# Editing a minibinder against an AsnC/Lrp ligand binding domain

The target is the transcription regulator AsnC/Lrp ligand binding domain-containing protein from the Cyanobacteriota/Melainabacteria group.

Target sequence: MPTSAYILIECVPGKSSELVNFIKEIAEVKTTHQVTGPYDIIIFVEAEDLRKIGENVLKKIQSTGFVSRTLTCVTVDRD

Starting binder sequence: ETRFNRVLDSFERALATLKKDDPELYRLAMFHLKNGVLQIDNGPPDEPVLLTLVRIDKDGRPLPITFTFTPDGNFVKVVRSRN

Structure prediction before any mutation:
Amino acid sequence: MPTSAYILIECVPGKSSELVNFIKEIAEVKTTHQVTGPYDIIIFVEAEDLRKIGENVLKKIQSTGFVSRTLTCVTVDRD
Amino acid sequence: ETRFNRVLDSFERALATLKKDDPELYRLAMFHLKNGVLQIDNGPPDEPVLLTLVRIDKDGRPLPITFTFTPDGNFVKVVRSRN
């Protein structure tokens, strides 16, 4: 069963648009929105399992150096 | 890097330990995993990582179970909702 999550991303100052463009190229990322509030970007992702979200999404996003904080909220509809 | 995944590995080990040492809390955590929300707060490199299992009861009150991990991903403690 695939795993879905919303990930809230706090971006380093001045890099939000660049990070959004990078994120849109990640296959597991289904939607990407720049937002106002304590976080700068909200994404919805889907992958084979939660570890694949870590490997294929979070690892890539964090490798940019543009991420200061993430909050991953795994959806509950899992069967 | 894999701090997120190290935390997931440590979380699985923490559950295995709870199954032996605190079966009641283990059953509650598993119920939260099936019926609640899993949140992982992966903050700055020098801050703890928090993994929270949250259910909302019928009165609208949140019932969290929070697992705390070191910045390196080692399990520290689990605290269930009080009060």

Every structure and outcome here is a computed prediction, not a measurement.

## Round 1

Binder glutamate 12 goes to glutamine and leucine 38 to asparagine. Computed affinity declines relative to the starting design, which remains the incumbent, the best design so far.

In the binder's first helix, Glu12 forms a salt bridge with target Arg51, whereas neutral Gln12 finds no lasting partner. In its first strand, Asn38 keeps the backbone hydrogen bond to target Val74 but gives up leucine's packing against that residue. Either loss could explain the decline.

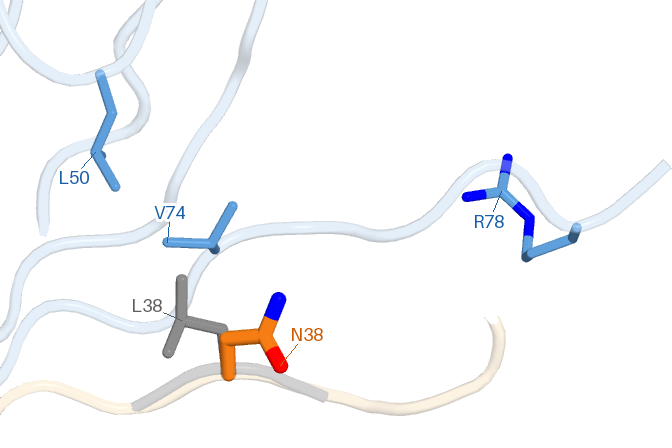
Binder leucine 38 to asparagine, with the old side chain in gray, the new one in orange, and target Leu50, Val74 and Arg78 in blue. Dashes in these pictures mark polar contacts in a single prediction; the text counts only contacts that most of the models share.

## Round 2

Leucine 33, in the binder's second helix, goes to isoleucine. The predicted hold on the target is essentially unchanged, and the incumbent stays.

Leu33 only grazes target Arg78, and Ile33 only grazes target Val76. Exchanging similar hydrophobic side chains at the fringe of an interface plausibly changes little.

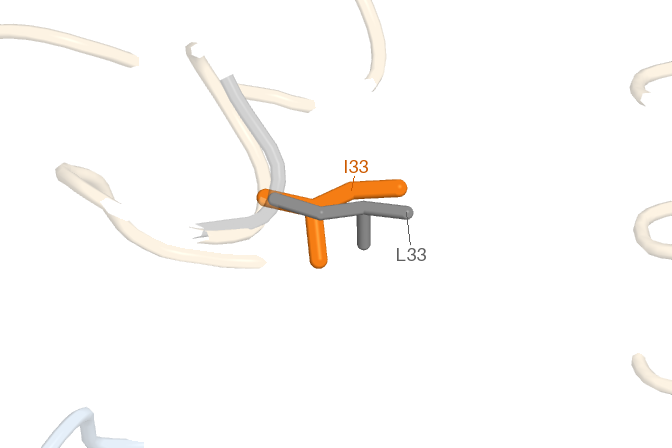
Binder leucine 33 to isoleucine, with no target residue near enough to draw.

## Round 3

Binder phenylalanine 4 goes to glutamine and glutamate 12 to aspartate. The variant is expected to bind less strongly than the incumbent, and both edits are dropped.

From the binder's first helix, Phe4 rests against target Leu50, Gly54, Leu58 and Thr72. Gln4 hydrogen-bonds to Thr72 but packs only against Leu58. Binder Asp12 preserves the salt bridge to target Arg51, while elsewhere binder Glu47 loses its bridge to target Arg69. A polar amide seems a poor replacement for a ring on this largely nonpolar patch, though the edits are not tested separately.

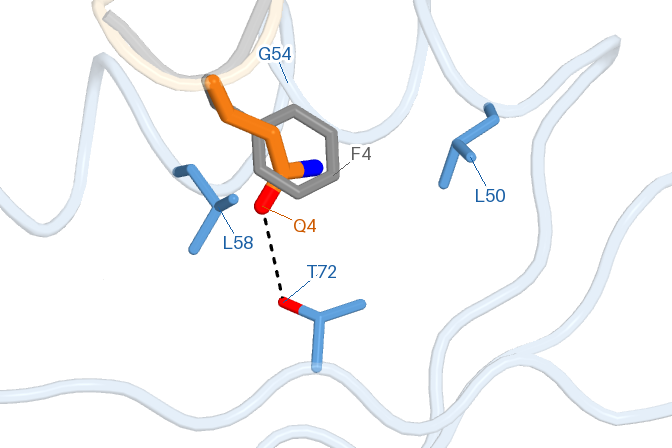
Binder phenylalanine 4 to glutamine, beside target Leu50, Gly54, Leu58 and Thr72.

## Round 4

Binder leucine 8 goes to proline and valine 37 to isoleucine. Set against the incumbent, the prediction is worse, so neither is kept.

Leu8 lies against target Leu50 and Arg51, but Pro8 reaches only Leu50, and binder Asn5 loses its hydrogen bond to the Arg51 backbone. Proline lacks the amide hydrogen that a helix relies on, so it may distort this segment. Ile37 also merely brushes target Val74 and Val76, where Val37 packs against Val76.

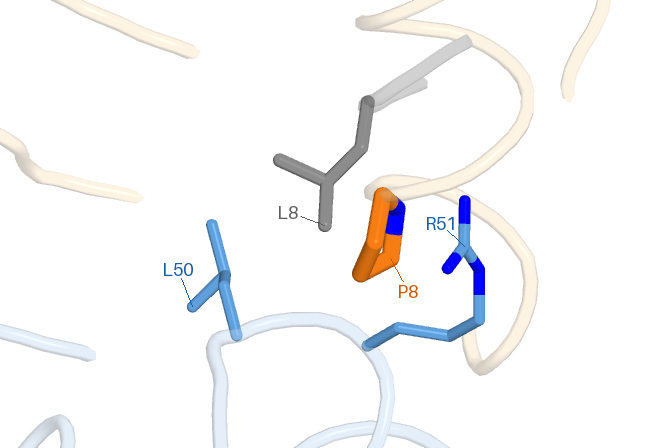
Binder leucine 8 to proline, beside target Leu50 and Arg51.

## Round 5

Asparagine 42, in the binder's first strand, goes to aspartate. Modelled affinity improves greatly, and this variant becomes the incumbent.

Both residues make the same backbone hydrogen bond with target Thr70, so the contacts do not explain the gain. Aspartate has nearly the shape of asparagine but carries a negative charge. That charge may suit the neighborhood of target Arg69, even without a direct salt bridge.

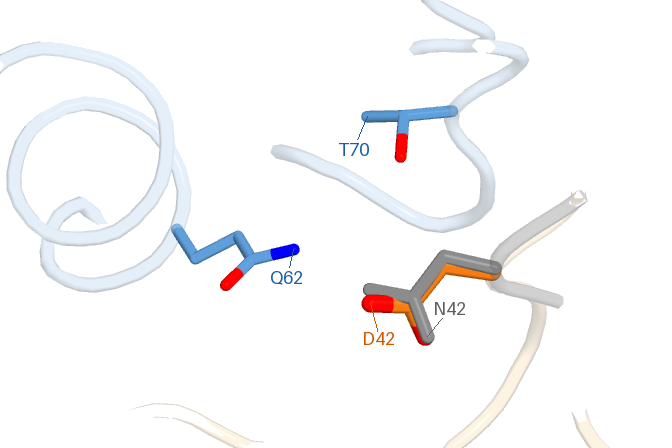
Binder asparagine 42 to aspartate, beside target Gln62 and Thr70.

## Round 6

Binder phenylalanine 4 goes to methionine. The predicted hold is weaker than the incumbent's, so Phe4 stays.

Met4 still meets target Leu50 and Leu58 but no longer packs against Gly54 or Thr72. Hydrophobicity alone appears insufficient here: a slender, flexible chain probably cannot cover the patch as a broad ring does.

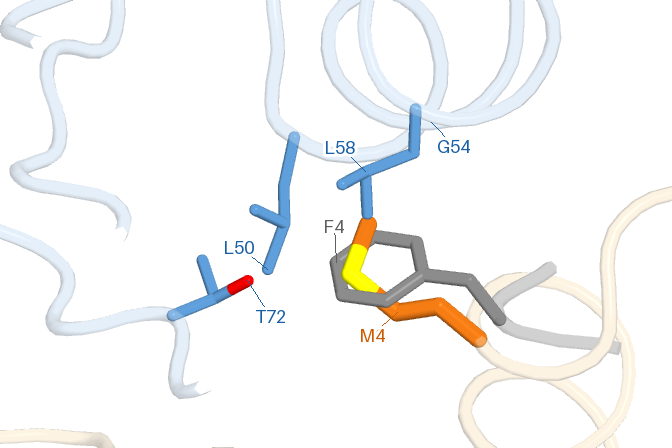
Binder phenylalanine 4 to methionine, beside target Leu50, Gly54, Leu58 and Thr72.

## Round 7

Binder phenylalanine 4 goes to aspartate. The variant is predicted to bind far less strongly than the incumbent and is set aside.

Of the ring's packing partners, Asp4 retains only target Leu58. A short carboxylate covers little surface and is costly to strip of water, which may be why it fares so much worse than phenylalanine.

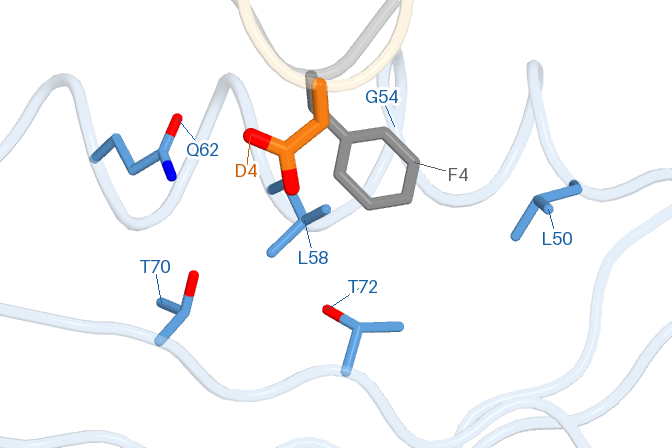
Binder phenylalanine 4 to aspartate, among target residues including Leu50, Gly54, Leu58 and Thr72.

## Round 8

Binder aspartate 42 goes to threonine and glycine 43 to tyrosine. The computed result is far worse, and the incumbent stands.

Thr42 loses the backbone hydrogen bond to target Thr70, only skimming it and Gln62. In the adjoining loop, Gly43 lightly touches target Ser68 and Arg69, while Tyr43 presses against Gln62 and Arg69. Binder Asp41 also stops packing against target Leu71. The added bulk may pull the strand's end out of place, the lost charge may matter, or both.

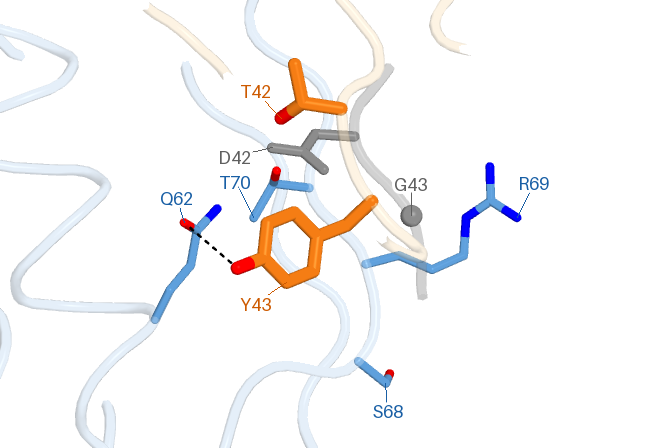
Binder glycine 43 to tyrosine and aspartate 42 to threonine, beside target Gln62, Ser68, Arg69 and Thr70.

## Round 9

Binder phenylalanine 4 goes to histidine and proline 44 to lysine. Predicted affinity falls far below the incumbent's, and both edits are discarded.

The smaller, more polar His4 ring keeps target Leu50, Gly54 and Leu58 but loses Thr72. Loop residue Pro44 grazes target Ser68 and Arg69, whereas Lys44 forms a salt bridge with target Glu10. Binder Asp42 gains a hydrogen bond to target Gln62, and binder Glu47 loses its bridge to Arg69. The new polar contacts apparently do not make up for what is disturbed.

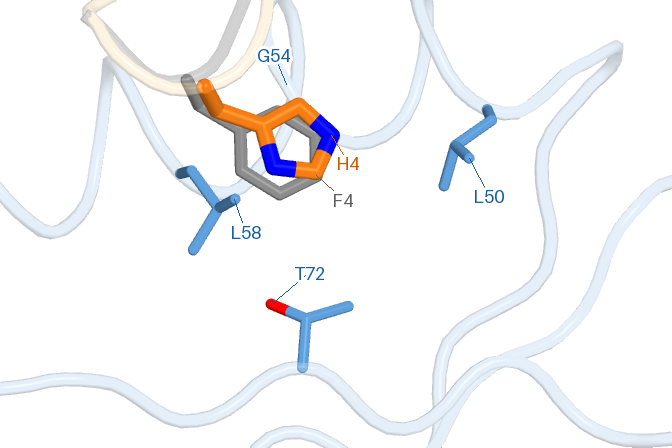
Binder phenylalanine 4 to histidine, beside target Leu50, Gly54, Leu58 and Thr72.

## Round 10

Binder proline 64 goes to arginine and glycine 73 to alanine. The modelled hold on the target is stronger, and both edits enter the incumbent.

Position 64 lies in the binder's third strand and position 73 in a loop. Neither touches the target consistently, before or after, so contacts offer no explanation. An indirect effect on the binder's fold is possible, since proline fits strands poorly and alanine is less flexible than glycine.

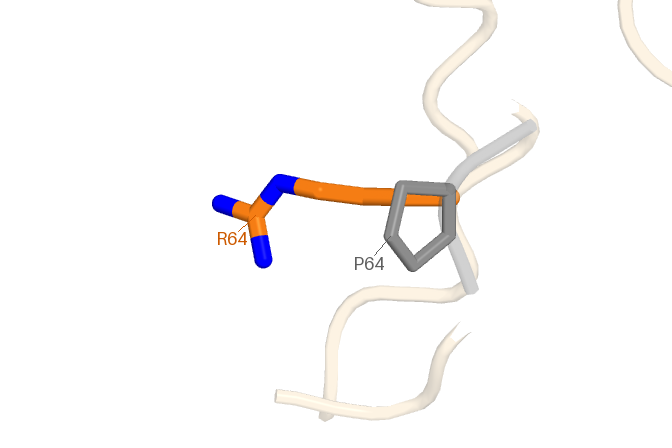
Binder proline 64 to arginine, with no target residue near enough to draw.

## Round 11

Binder histidine 32 goes to glycine and glutamine 39 to leucine. The variant is expected to bind about as strongly as the incumbent and is not adopted.

Position 32, in the second helix, makes no lasting target contact in either form. In the first strand, Leu39 sits against target Cys73 just as Gln39 does. Similar contacts fit the similar outcome.

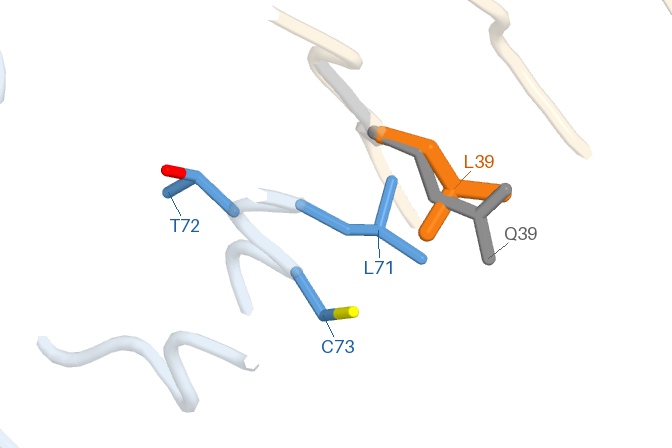
Binder glutamine 39 to leucine, beside target Leu71, Thr72 and Cys73.

## Round 12

Binder leucine 8 goes to tyrosine and aspartate 41 to arginine. Compared with the incumbent, the prediction comes out worse, and neither edit is retained.

Tyr8 keeps leucine's partners, target Leu50 and Arg51. Arg41 still lies against target Leu71 but forfeits the salt bridge to target Arg69, against which binder Pro44 now packs. Placing a positive charge near Arg69 is a plausible cost, although tyrosine's bulk could also contribute.

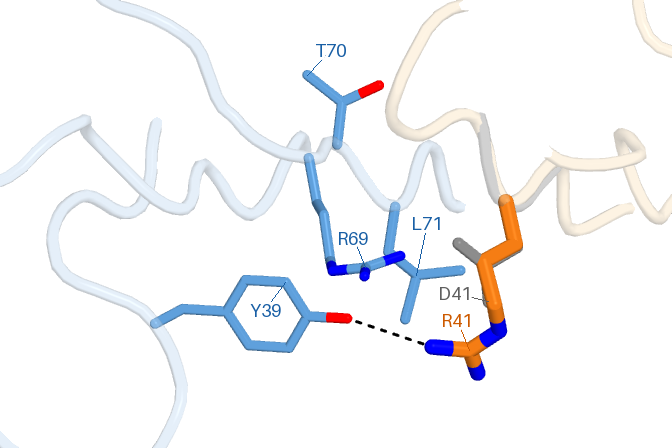
Binder aspartate 41 to arginine, beside target Tyr39, Arg69, Thr70 and Leu71.

## Round 13

Binder leucine 8 goes to arginine and glycine 43 to leucine. Computed affinity drops sharply, leaving the incumbent in place.

The variant cannot be placed reliably on the target, so its contacts are unknown. In the incumbent's arrangement, Arg8 would bring positive charge toward target Leu50 and Arg51, and Leu43 would add bulk near target Ser68 and Arg69. Either might disrupt the fit.

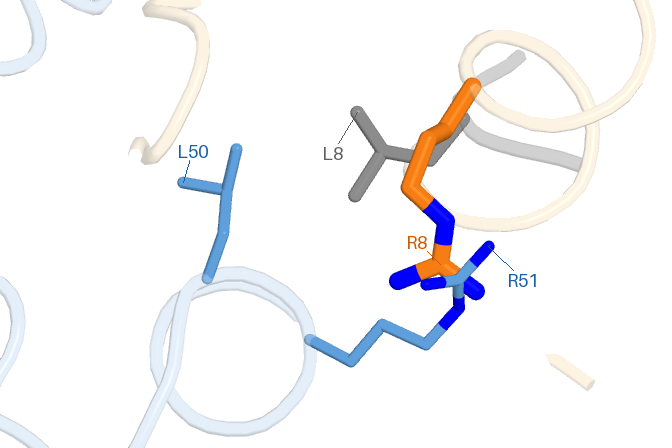
Binder leucine 8 to arginine, with the variant overlaid on the incumbent's pose, beside target Leu50 and Arg51.

## Round 14

Binder leucine 38 goes to glutamine and aspartate 41 to asparagine. The predicted hold is about the same, so the incumbent stays.

Gln38 keeps both the backbone hydrogen bond and the packing with target Val74, perhaps because it reaches farther than the asparagine of round 1. Asn41 stays against target Leu71 and replaces the salt bridge to target Arg69 with a hydrogen bond. A neutral partner for Arg69 thus seems tolerable here.

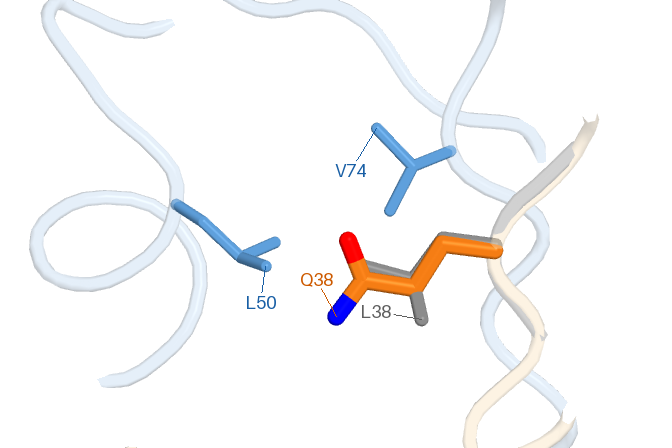
Binder leucine 38 to glutamine, beside target Leu50 and Val74.

## Round 15

Binder threonine 2 goes to isoleucine and glutamine 39 to leucine. The variant is predicted to bind more strongly and becomes the incumbent.

In the binder's opening loop, Thr2 packs only against target Lys59. Ile2 also reaches target Gly54 and Leu58, extending the nonpolar cover that binder Phe4 provides. Leu39 keeps the contact with target Cys73. The new packing and the level result of round 11 point toward Ile2 as the likelier cause, but no variant isolates it.

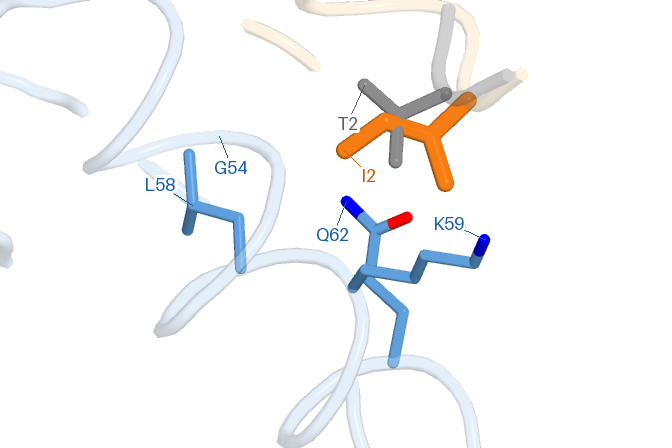
Binder threonine 2 to isoleucine, beside target Gly54, Leu58, Lys59 and Gln62.

## Round 16

Binder isoleucine 2 goes to tryptophan and asparagine 5 to glutamate. Against the incumbent, the computed outcome is worse, and both are dropped.

Trp2 keeps target Gly54, Leu58 and Lys59 and adds Gln62, but binder Phe4 loses its packing against target Thr72. In the first helix, Glu5 only brushes target Arg51, giving up Asn5's hydrogen bond to that residue's backbone. The lost bond, or crowding by the large ring, may outweigh the added contact.

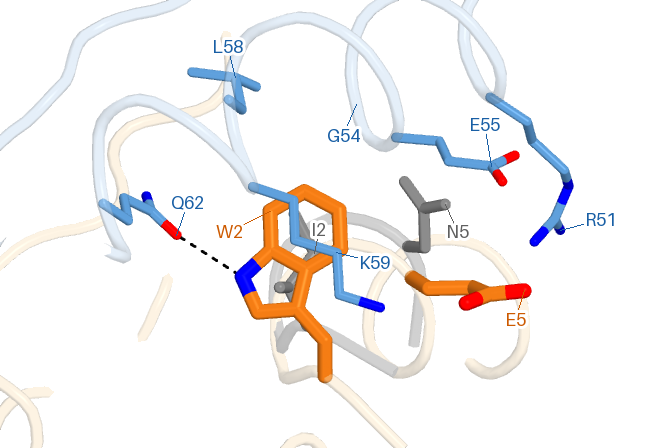
Binder isoleucine 2 to tryptophan and asparagine 5 to glutamate, beside target Arg51, Gly54, Glu55, Leu58, Lys59 and Gln62.

## Round 17

Binder isoleucine 2 goes to aspartate and leucine 8 to tryptophan. Modelled affinity declines steeply, and the incumbent is retained.

Asp2 abandons target Gly54 and Leu58 and scarcely meets Lys59. Trp8 contacts target Leu50 and Arg51, where the incumbent's Leu8 packs only against Leu50. As in round 7, a carboxylate seems ill suited to the surface around Leu58, though tryptophan's size may share the blame.

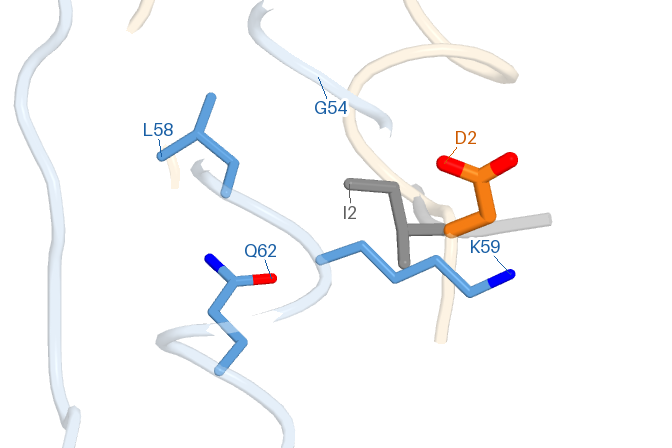
Binder isoleucine 2 to aspartate, beside target Gly54, Leu58, Lys59 and Gln62.

## What this target wants from a binder

The overall best design is the incumbent from round 15. It carries threonine 2 to isoleucine, glutamine 39 to leucine, asparagine 42 to aspartate, proline 64 to arginine and glycine 73 to alanine. It is predicted to bind far better than the start, with a confidently modelled interface.

Final binder sequence: EIRFNRVLDSFERALATLKKDDPELYRLAMFHLKNGVLLIDDGPPDEPVLLTLVRIDKDGRPLRITFTFTPDANFVKVVRSRN

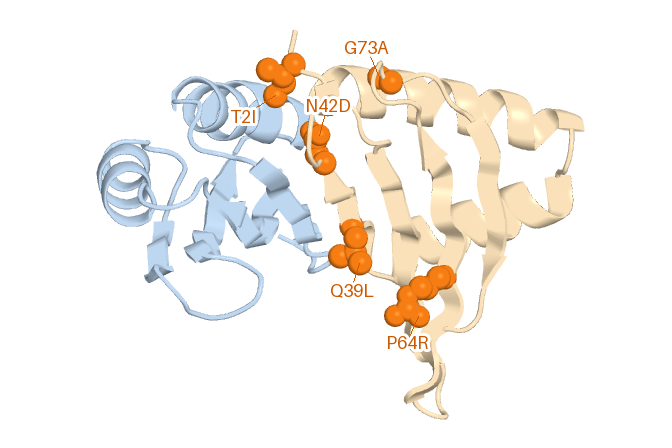
The final complex, with the target in pale blue, the binder in pale orange and the side chains that differ from the start as orange spheres.

The predictions favor nonpolar cover over target Leu50, Gly54 and Leu58, supplied by binder Ile2, Phe4 and Leu8. The evidence is clearest for Phe4, where even methionine falls short. Variants with aspartate or tryptophan at position 2, or proline, arginine or a large ring at position 8, all fare worse, though always alongside another edit.

They also favor an intact strand pairing, with binder Leu38, Ile40 and Asp42 bonding through their backbones to target Val74, Thr72 and Thr70. Leucine or glutamine appears acceptable at binder positions 38 and 39. Position 42 does best with aspartate, and binder Gly43 is probably best left small.

Finally, the predictions favor acidic or hydrogen-bonding partners for the target's arginines. In the final design, binder Glu1 and Asp9 form salt bridges with target Arg51 while binder Asn5 bonds to its backbone, and binder Asp41 and Glu47 pair with target Arg69. The changes to avoid appear to be positive charge facing those arginines, polar side chains on the nonpolar patch, and bulk at the end of the paired strand.